A glutamate on one of the target's helices marks this binding site, with an aspartate nearby, a hydrophobic patch extending onto a strand, and an acidic loop beyond. The target is a putative enzyme related to lactoylglutathione lyase, from Actinomycetes, and the sequence may represent one domain of it. The binder is a 115-residue nanobody. All structures and binding effects here are computed estimates that await experimental confirmation.

Target sequence: MSRADSGTGGVQREVREGIVPKVTNLVIDCADLEVMAAFWGGLLGMKATDVSEDWLDLEPLGGNGPCLSFQRVPEGKTKKNRIHLDLGVPDVEAAGKRAESLGATPASPPMGDPSAPFRVWRDPEGNEFCLCTQT

Starting nanobody: QVQLQESGGGLVQAGGSLRLSCAASGSISVNNTTTWYRQAPGKQREWVATMFSRGLTLYASSVEGRFTLSRDNAKNTVYLQMNSLKPEDTAVYYCNLREGRRDYWGQGTQVTVSS

In silico complex, binder last:
Amino acid sequence: MSRADSGTGGVQREVREGIVPKVTNLVIDCADLEVMAAFWGGLLGMKATDVSEDWLDLEPLGGNGPCLSFQRVPEGKTKKNRIHLDLGVPDVEAAGKRAESLGATPASPPMGDPSAPFRVWRDPEGNEFCLCTQT
Amino acid sequence: QVQLQESGGGLVQAGGSLRLSCAASGSISVNNTTTWYRQAPGKQREWVATMFSRGLTLYASSVEGRFTLSRDNAKNTVYLQMNSLKPEDTAVYYCNLREGRRDYWGQGTQVTVSS
């Protein structure tokens, strides 16, 4: 039979907002807030909006999205990240040179379609991220 | 024993300038992360500016371009130069110094900007 009728206007926004959590922060654990703020702030063109003892926020992604944030922790990174950021750029090679000048190191050769490649990089604390061709 | 001492606050007309000092005593070194916060009456404390140990300085958007951090290691003091002051800058200013996992706080210094 046909799909269920949505005649009540669907789920009220208040009910969904009360049950469905909102992503407020993407948090990167780190050893050094200064190094990470310099790198990610420089790479993304983002300023700090709050700094406290073991915490630093950058500007919200996309203006209204979650903050990119850093939390200083005692433990180090021991394995490859299971979450990473994909960063869209028009020119992966040029963006890579800029990322390298800010402190990134390459983690892979260029890969994928040669006309629209991507490349894996590491931030100064070894977290993987990708520079990806964006059209 | 006073661990951090703020000074340099006072009353100033809008458009004026003040320089706040955060002087550390004992074995505490300002060659660490120093942060200024401010709190106006009835409001929550807000972040103003941070100087990291290697010299990176960060400013809240409300003060960027008007306030400047500097450090004098010989005097064990961090300064907050506040130019083009506005009535909205009226607050008690607090200095925080982070050494490893320890936080040190001053008592605060009052800044009052009259129109």

Numbering is sequential along each chain and follows no antibody scheme. In the starting model, the binder's CDR2 meets that glutamate, target Glu34, and the hydrophobic patch. Framework residues lie along the strand around target Val51, while CDR3 faces target Glu53, Asp54 and Arg72. Every substitution is in the binder, and each mutant is built on and compared with the incumbent, the best design so far.

## Mutant 1: positions 50, 52 and 58

Think of Thr50→Ile, Phe52→Ser and Leu58→Ile together as a large downgrade to predicted binding. In the incumbent's CDR2, Thr50 rests on target Val51, Phe52 on target Leu33, Glu34 and Leu56, and Leu58 on target Ala48. The mutant has no reliable docked position. Replacing an aromatic ring with a small polar serine plausibly strips away hydrophobic packing, but the three effects cannot be separated. The starting design stays.

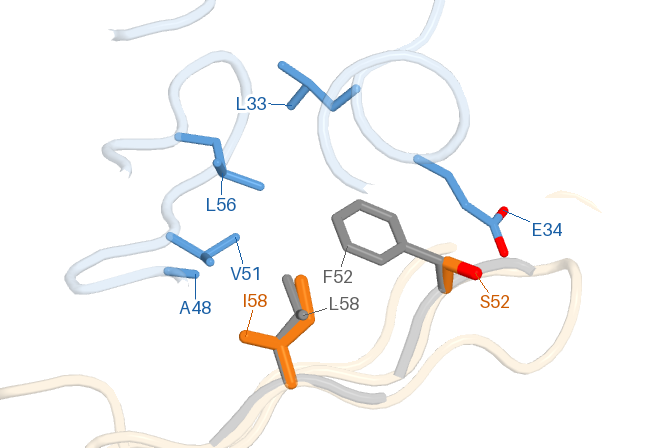
Phe52→Ser and Leu58→Ile laid onto the incumbent's pose near target Leu33, Glu34, Ala48, Val51 and Leu56, with old side chains gray, new ones orange and target residues blue. Here and below, any dashes link polar atoms that lie close in one sampled model; some don't hold up in repeat predictions, and the text doesn't count them.

## Mutant 2: position 53

With Ser53→Tyr, affinity for the target is expected to fall sharply. Ser53 in CDR2 only grazes target Glu34, yet with tyrosine the complex cannot be modelled with confidence. A bulky ring may crowd or reshape the loop, whose next three residues all hydrogen-bond to that glutamate through their backbone. Serine is retained.

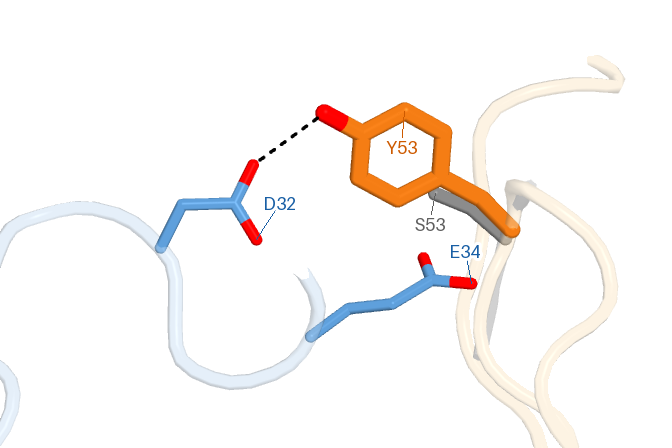
Ser53→Tyr beside target Asp32 and Glu34.

## Mutant 3: position 100

The model says Gly100→Ser weakens the interface with the target. Gly100 in CDR3 makes a backbone hydrogen bond to target Arg72, whereas serine holds no consistent contact. Glycine can adopt backbone angles that other residues disfavor, and this bond may depend on that freedom. The incumbent is unchanged.

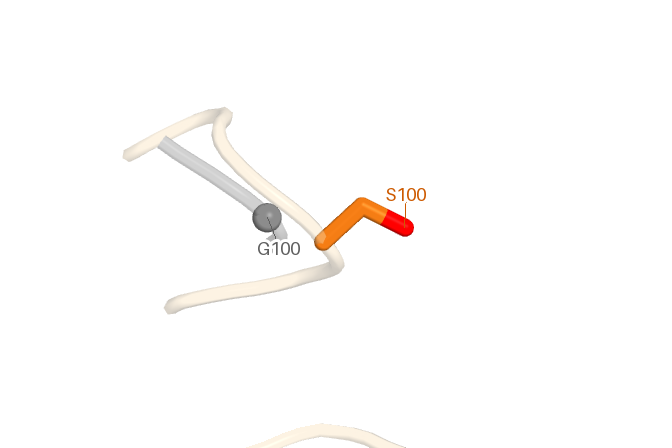
Gly100→Ser, with no target residue close enough to be drawn.

## Mutant 4: position 103

Asp103→Gly seems to enhance predicted affinity. Asp103 in CDR3 presses against target Glu53, placing two negative charges together, while glycine scarcely reaches it. Target Glu53 also gains a hydrogen bond from binder Asn96 and a salt bridge from binder Arg98. Removing the carboxylate probably relieves repulsion and frees the glutamate for these partners. This mutant becomes the incumbent.

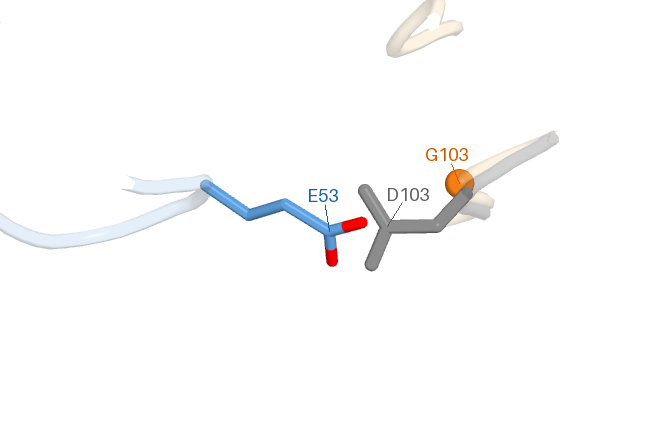
Asp103→Gly next to target Glu53.

## Mutant 5: position 59

Think of Tyr59→Asp as a downgrade to computed binding. Both residues at this CDR2 position merely brush target Ala48, so the contacts do not explain the loss. Added negative charge near an acidic target, or poorer support within the nanobody, could contribute. Tyrosine stays.

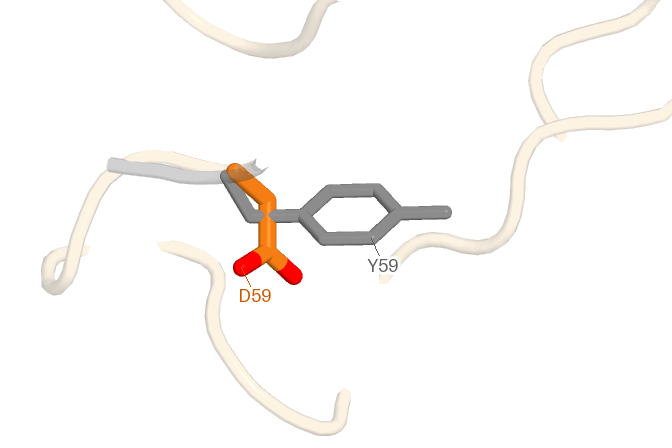
Tyr59→Asp, with no target residue near enough to appear.

## Mutant 6: position 52

In the event of Phe52→Val, predicted affinity drops steeply. The ring's packing against target Leu33, Glu34 and Leu56 gives way to a complex with no dependable arrangement. This single substitution isolates position 52. Valine is hydrophobic but short and branched, which suggests that the patch needs the reach or flat face of phenylalanine as well. The incumbent stands.

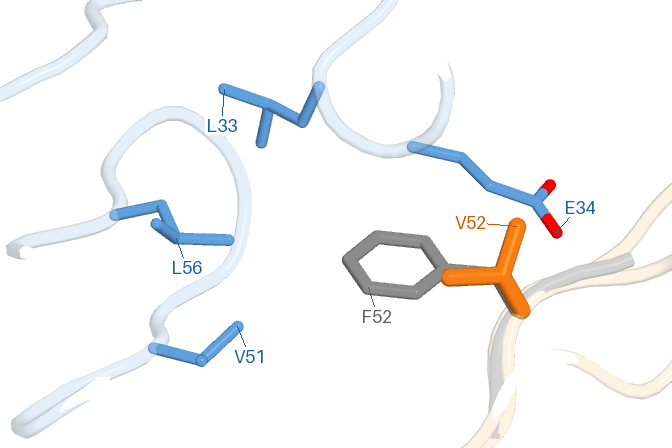
Phe52→Val laid onto the incumbent's pose among target Leu33, Glu34, Val51 and Leu56.

## Mutant 7: positions 52, 55 and 96

According to the model, Phe52→Asn, Gly55→Lys and Asn96→Gly greatly weaken the interface. The incumbent uses Phe52 on the hydrophobic patch, the Gly55 backbone to bond with target Glu34, and Asn96 to bond with target Glu53. The mutant cannot be placed reliably. A polar amide is a poor match for leucines, the CDR2 turn may need its glycine, and Gly96 has no side chain to offer, so any of the three could contribute. None is kept.

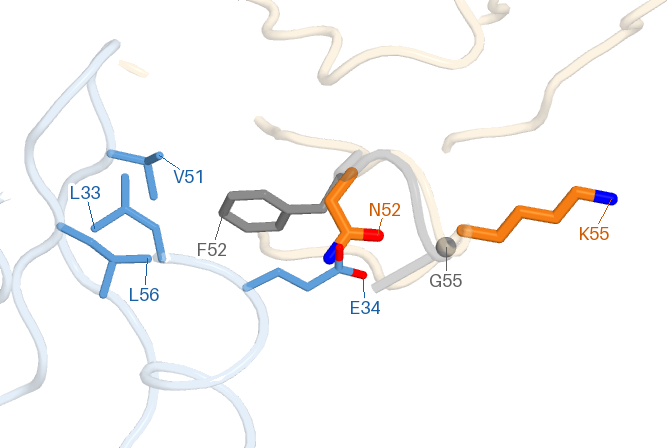
Phe52→Asn and Gly55→Lys laid onto the incumbent's pose near target Leu33, Glu34, Val51 and Leu56.

## Mutant 8: position 101

Arg101→Asp appears to enhance affinity in the prediction. Neither residue at this CDR3 position keeps a steady contact with the target, so direct contacts leave the gain unexplained. One possibility is that a negative charge suits the neighborhood of target Arg72 better than another arginine does. The new incumbent carries Asp101 along with Gly103.

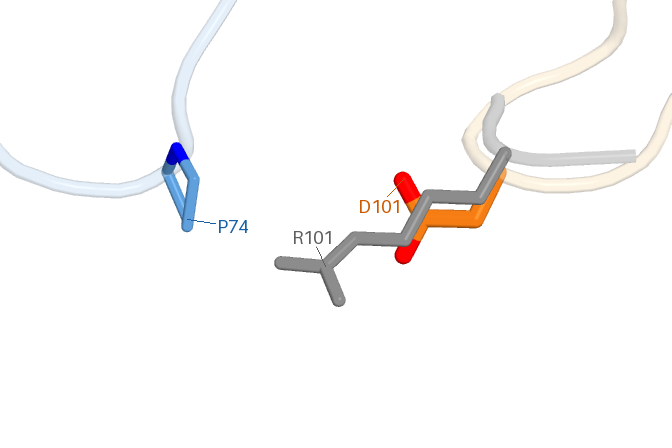
Arg101→Asp near target Pro74.

## Mutant 9: positions 50, 52 and 56

Think of Thr50→Ser, Phe52→Ser and Leu56→Ile as a major downgrade to modelled binding. Thr50 and Phe52 cover target Val51 and the neighboring leucines, while binder Leu56 packs against target Glu34 and bonds to it through the backbone. No trustworthy complex emerges after the change. The two serines remove nonpolar surface, and isoleucine's branching could disturb the loop, though their shares are unknown. The incumbent remains.

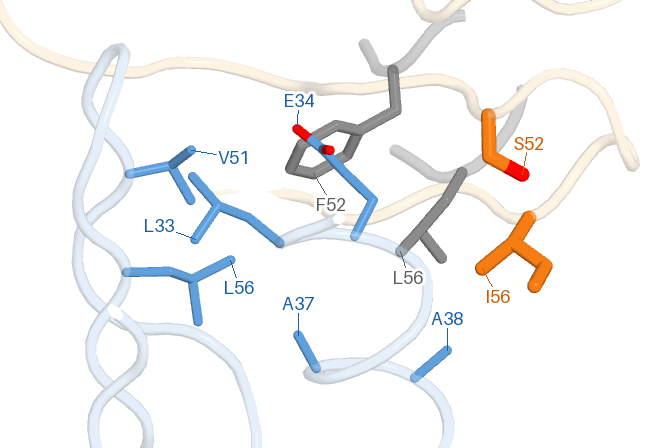
Phe52→Ser and Leu56→Ile near target Leu33, Glu34, Ala37, Ala38, Val51 and Leu56.

## Mutant 10: positions 52, 54 and 58

Given Phe52→Met, Arg54→Tyr and Leu58→Arg, affinity is predicted to decrease greatly. Arg54 in CDR2 forms salt bridges with target Asp32 and Glu34, while Phe52 and Leu58 supply nonpolar packing. The mutant's placement is uncertain. Tyrosine cannot replace the charge pairing, methionine lacks a rigid ring, and arginine brings a charge to the contact with target Ala48. No single cause can be assigned, and all three are dropped.

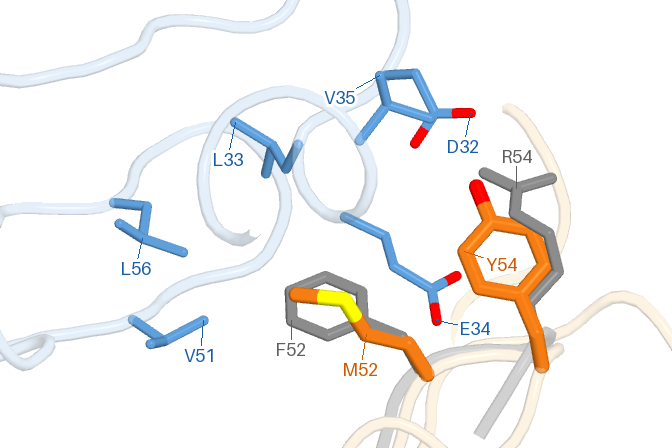
Arg54→Tyr and Phe52→Met laid onto the incumbent's pose near target Asp32, Leu33, Glu34, Val35, Val51 and Leu56.

## Mutant 11: positions 54, 59 and 96

The model says Arg54→His, Tyr59→Phe and Asn96→Gln severely weaken the interface. Beforehand, Arg54 bridges target Asp32 and Glu34, Tyr59 lightly touches target Ala48, and Asn96 bonds to and packs against target Glu53. Afterwards there is no credible docking, even though Phe52 remains. Histidine is shorter than arginine and mostly uncharged, making lost salt bridges a plausible but unisolated cause. The incumbent holds.

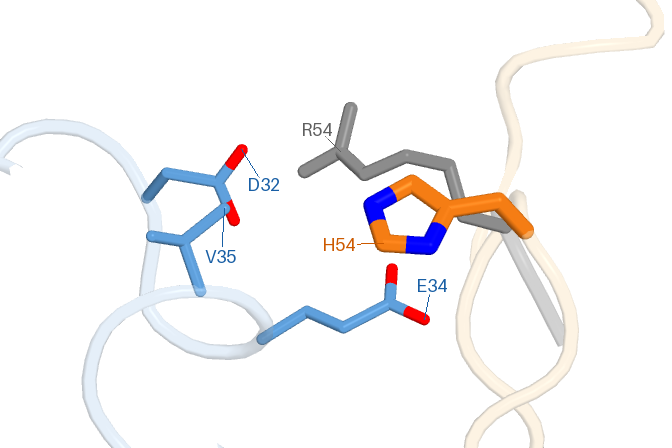
Arg54→His beside target Asp32, Glu34 and Val35.

## Mutant 12: positions 50, 52 and 53

Thr50→Lys, Phe52→Val and Ser53→Asp seem to diminish predicted affinity drastically. Packing by Thr50 and Phe52, and the light touch of Ser53 on target Glu34, give way to an unresolved binding mode. Val52 alone already has this effect, so little can be learned about the other two, although lysine against target Val51 and aspartate beside target Glu34 both look chemically unfavorable. The mutant is set aside.

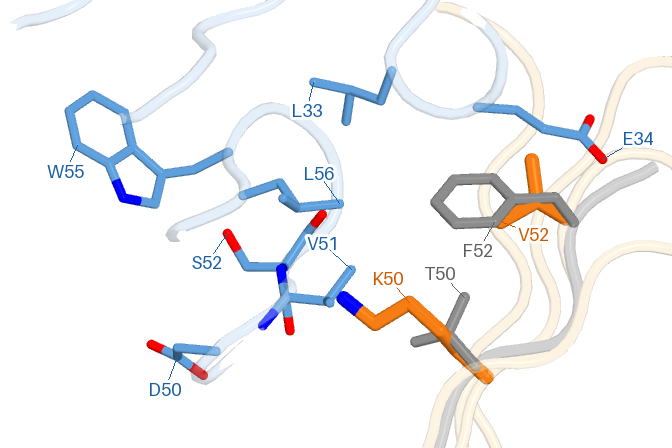
Phe52→Val and Thr50→Lys laid onto the incumbent's pose near target Leu33, Glu34, Asp50, Val51, Ser52, Trp55 and Leu56.

## Mutant 13: positions 35, 52 and 56

Think of Thr35→Leu, Phe52→Tyr and Leu56→Lys as a steep downgrade to expected binding. Thr35 in CDR1 just reaches target Val51, and binder Phe52 and Leu56 both lie against target Glu34. The mutant finds no convincing position on the target. Tyrosine preserves the ring but adds a hydroxyl that the hydrophobic patch may not accommodate. The other substitutions could equally be responsible, and none is carried forward.

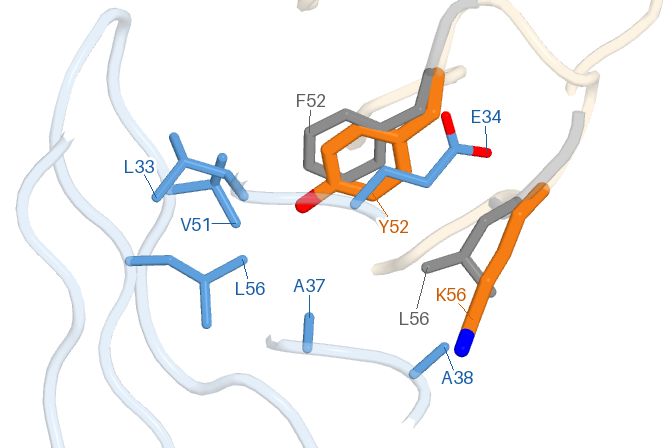
Phe52→Tyr and Leu56→Lys laid onto the incumbent's pose near target Leu33, Glu34, Ala37, Ala38, Val51 and Leu56.

## Mutant 14: positions 30, 98 and 99

In the event of Val30→Ser, Arg98→Lys and Glu99→Gln, affinity for the target is predicted to increase. Position 30 in CDR1 and position 99 in CDR3 make no lasting contact before or after. Like the arginine, Lys98 forms salt bridges with target Glu53 and Asp54 and sits near the like charge of target Arg72. The backbone bond from binder Gly100 to target Arg72, missing in the incumbent, returns. CDR3 may be seated better, but no one substitution can be credited. All three enter the incumbent.

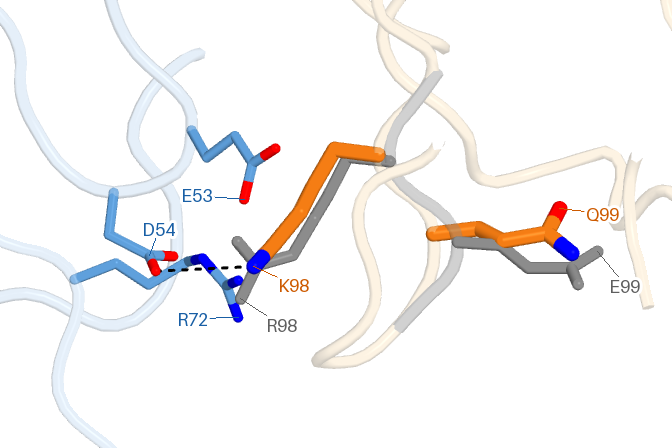
Arg98→Lys and Glu99→Gln near target Glu53, Asp54 and Arg72.

## Mutant 15: position 96

The model indicates that Asn96→Phe weakens the interface. Asparagine both packs against target Glu53 and hydrogen-bonds to it, whereas phenylalanine keeps only the packing. The carboxylate probably prefers a polar donor to a nonpolar ring. Asn96 is retained.

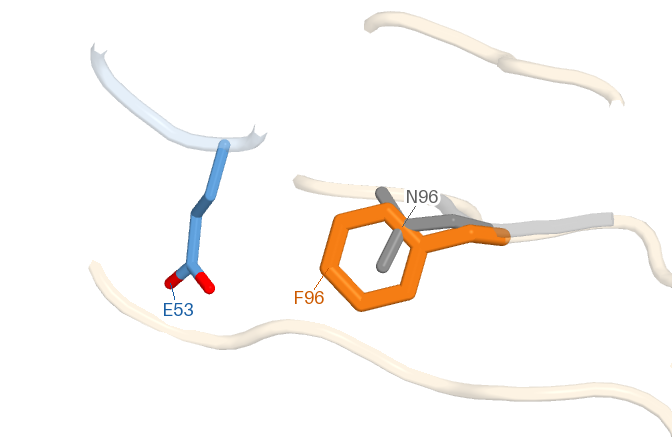
Asn96→Phe against target Glu53.

## The resulting design

The best design overall is mutant 14, which carries Val30→Ser, Arg98→Lys, Glu99→Gln, Arg101→Asp and Asp103→Gly. Its predicted binding is far better than that of the starting nanobody, and its interface is modelled with confidence. In this complex, binder Asp101 forms a salt bridge with target Arg72, consistent with the charge explanation for mutant 8. Binder Ser53 adds a backbone hydrogen bond to target Glu34, and binder Leu56 also reaches target Ala38.

Final sequence: QVQLQESGGGLVQAGGSLRLSCAASGSISSNNTTTWYRQAPGKQREWVATMFSRGLTLYASSVEGRFTLSRDNAKNTVYLQMNSLKPEDTAVYYCNLKQGDRGYWGQGTQVTVSS

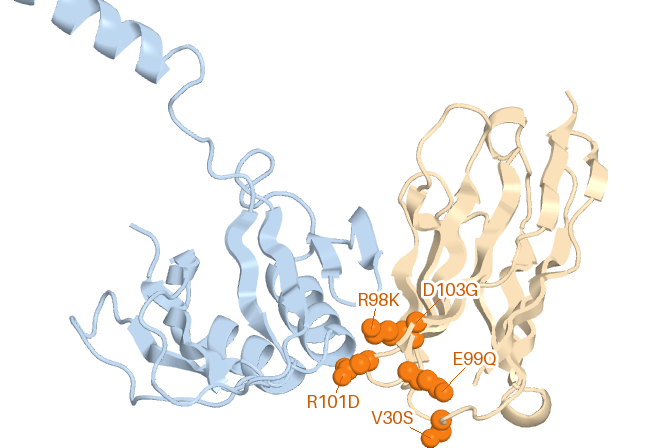
The whole final complex, with the target pale blue, the binder pale orange and side chains that differ from the start shown as orange spheres.

## What the target wants

The predictions favor an intact CDR2, with Phe52 on target Leu33 and the target's Leu56, a small residue at binder position 53, and backbone bonds from binder positions 53 to 56 around target Glu34. Binder Arg54 supplies the positive charge for target Asp32 and Glu34, although it is never varied alone. Binder Trp47, Thr50 and Leu58 pack along target Ala48 to Val51. The untested binder residues Tyr37 and Glu64 add a hydrogen bond to the target Val51 backbone and a salt bridge to target Lys47.

In CDR3, the predictions favor local charge matching: a hydrogen-bond donor at 96 and a positive side chain at 98 for target Glu53 and Asp54, then glycine at 100 and an acid at 101 for target Arg72. They disfavor shrinking binder Phe52, adding bulk at 53, a nonpolar ring at 96, serine at 100, and aspartate at 59 or 103.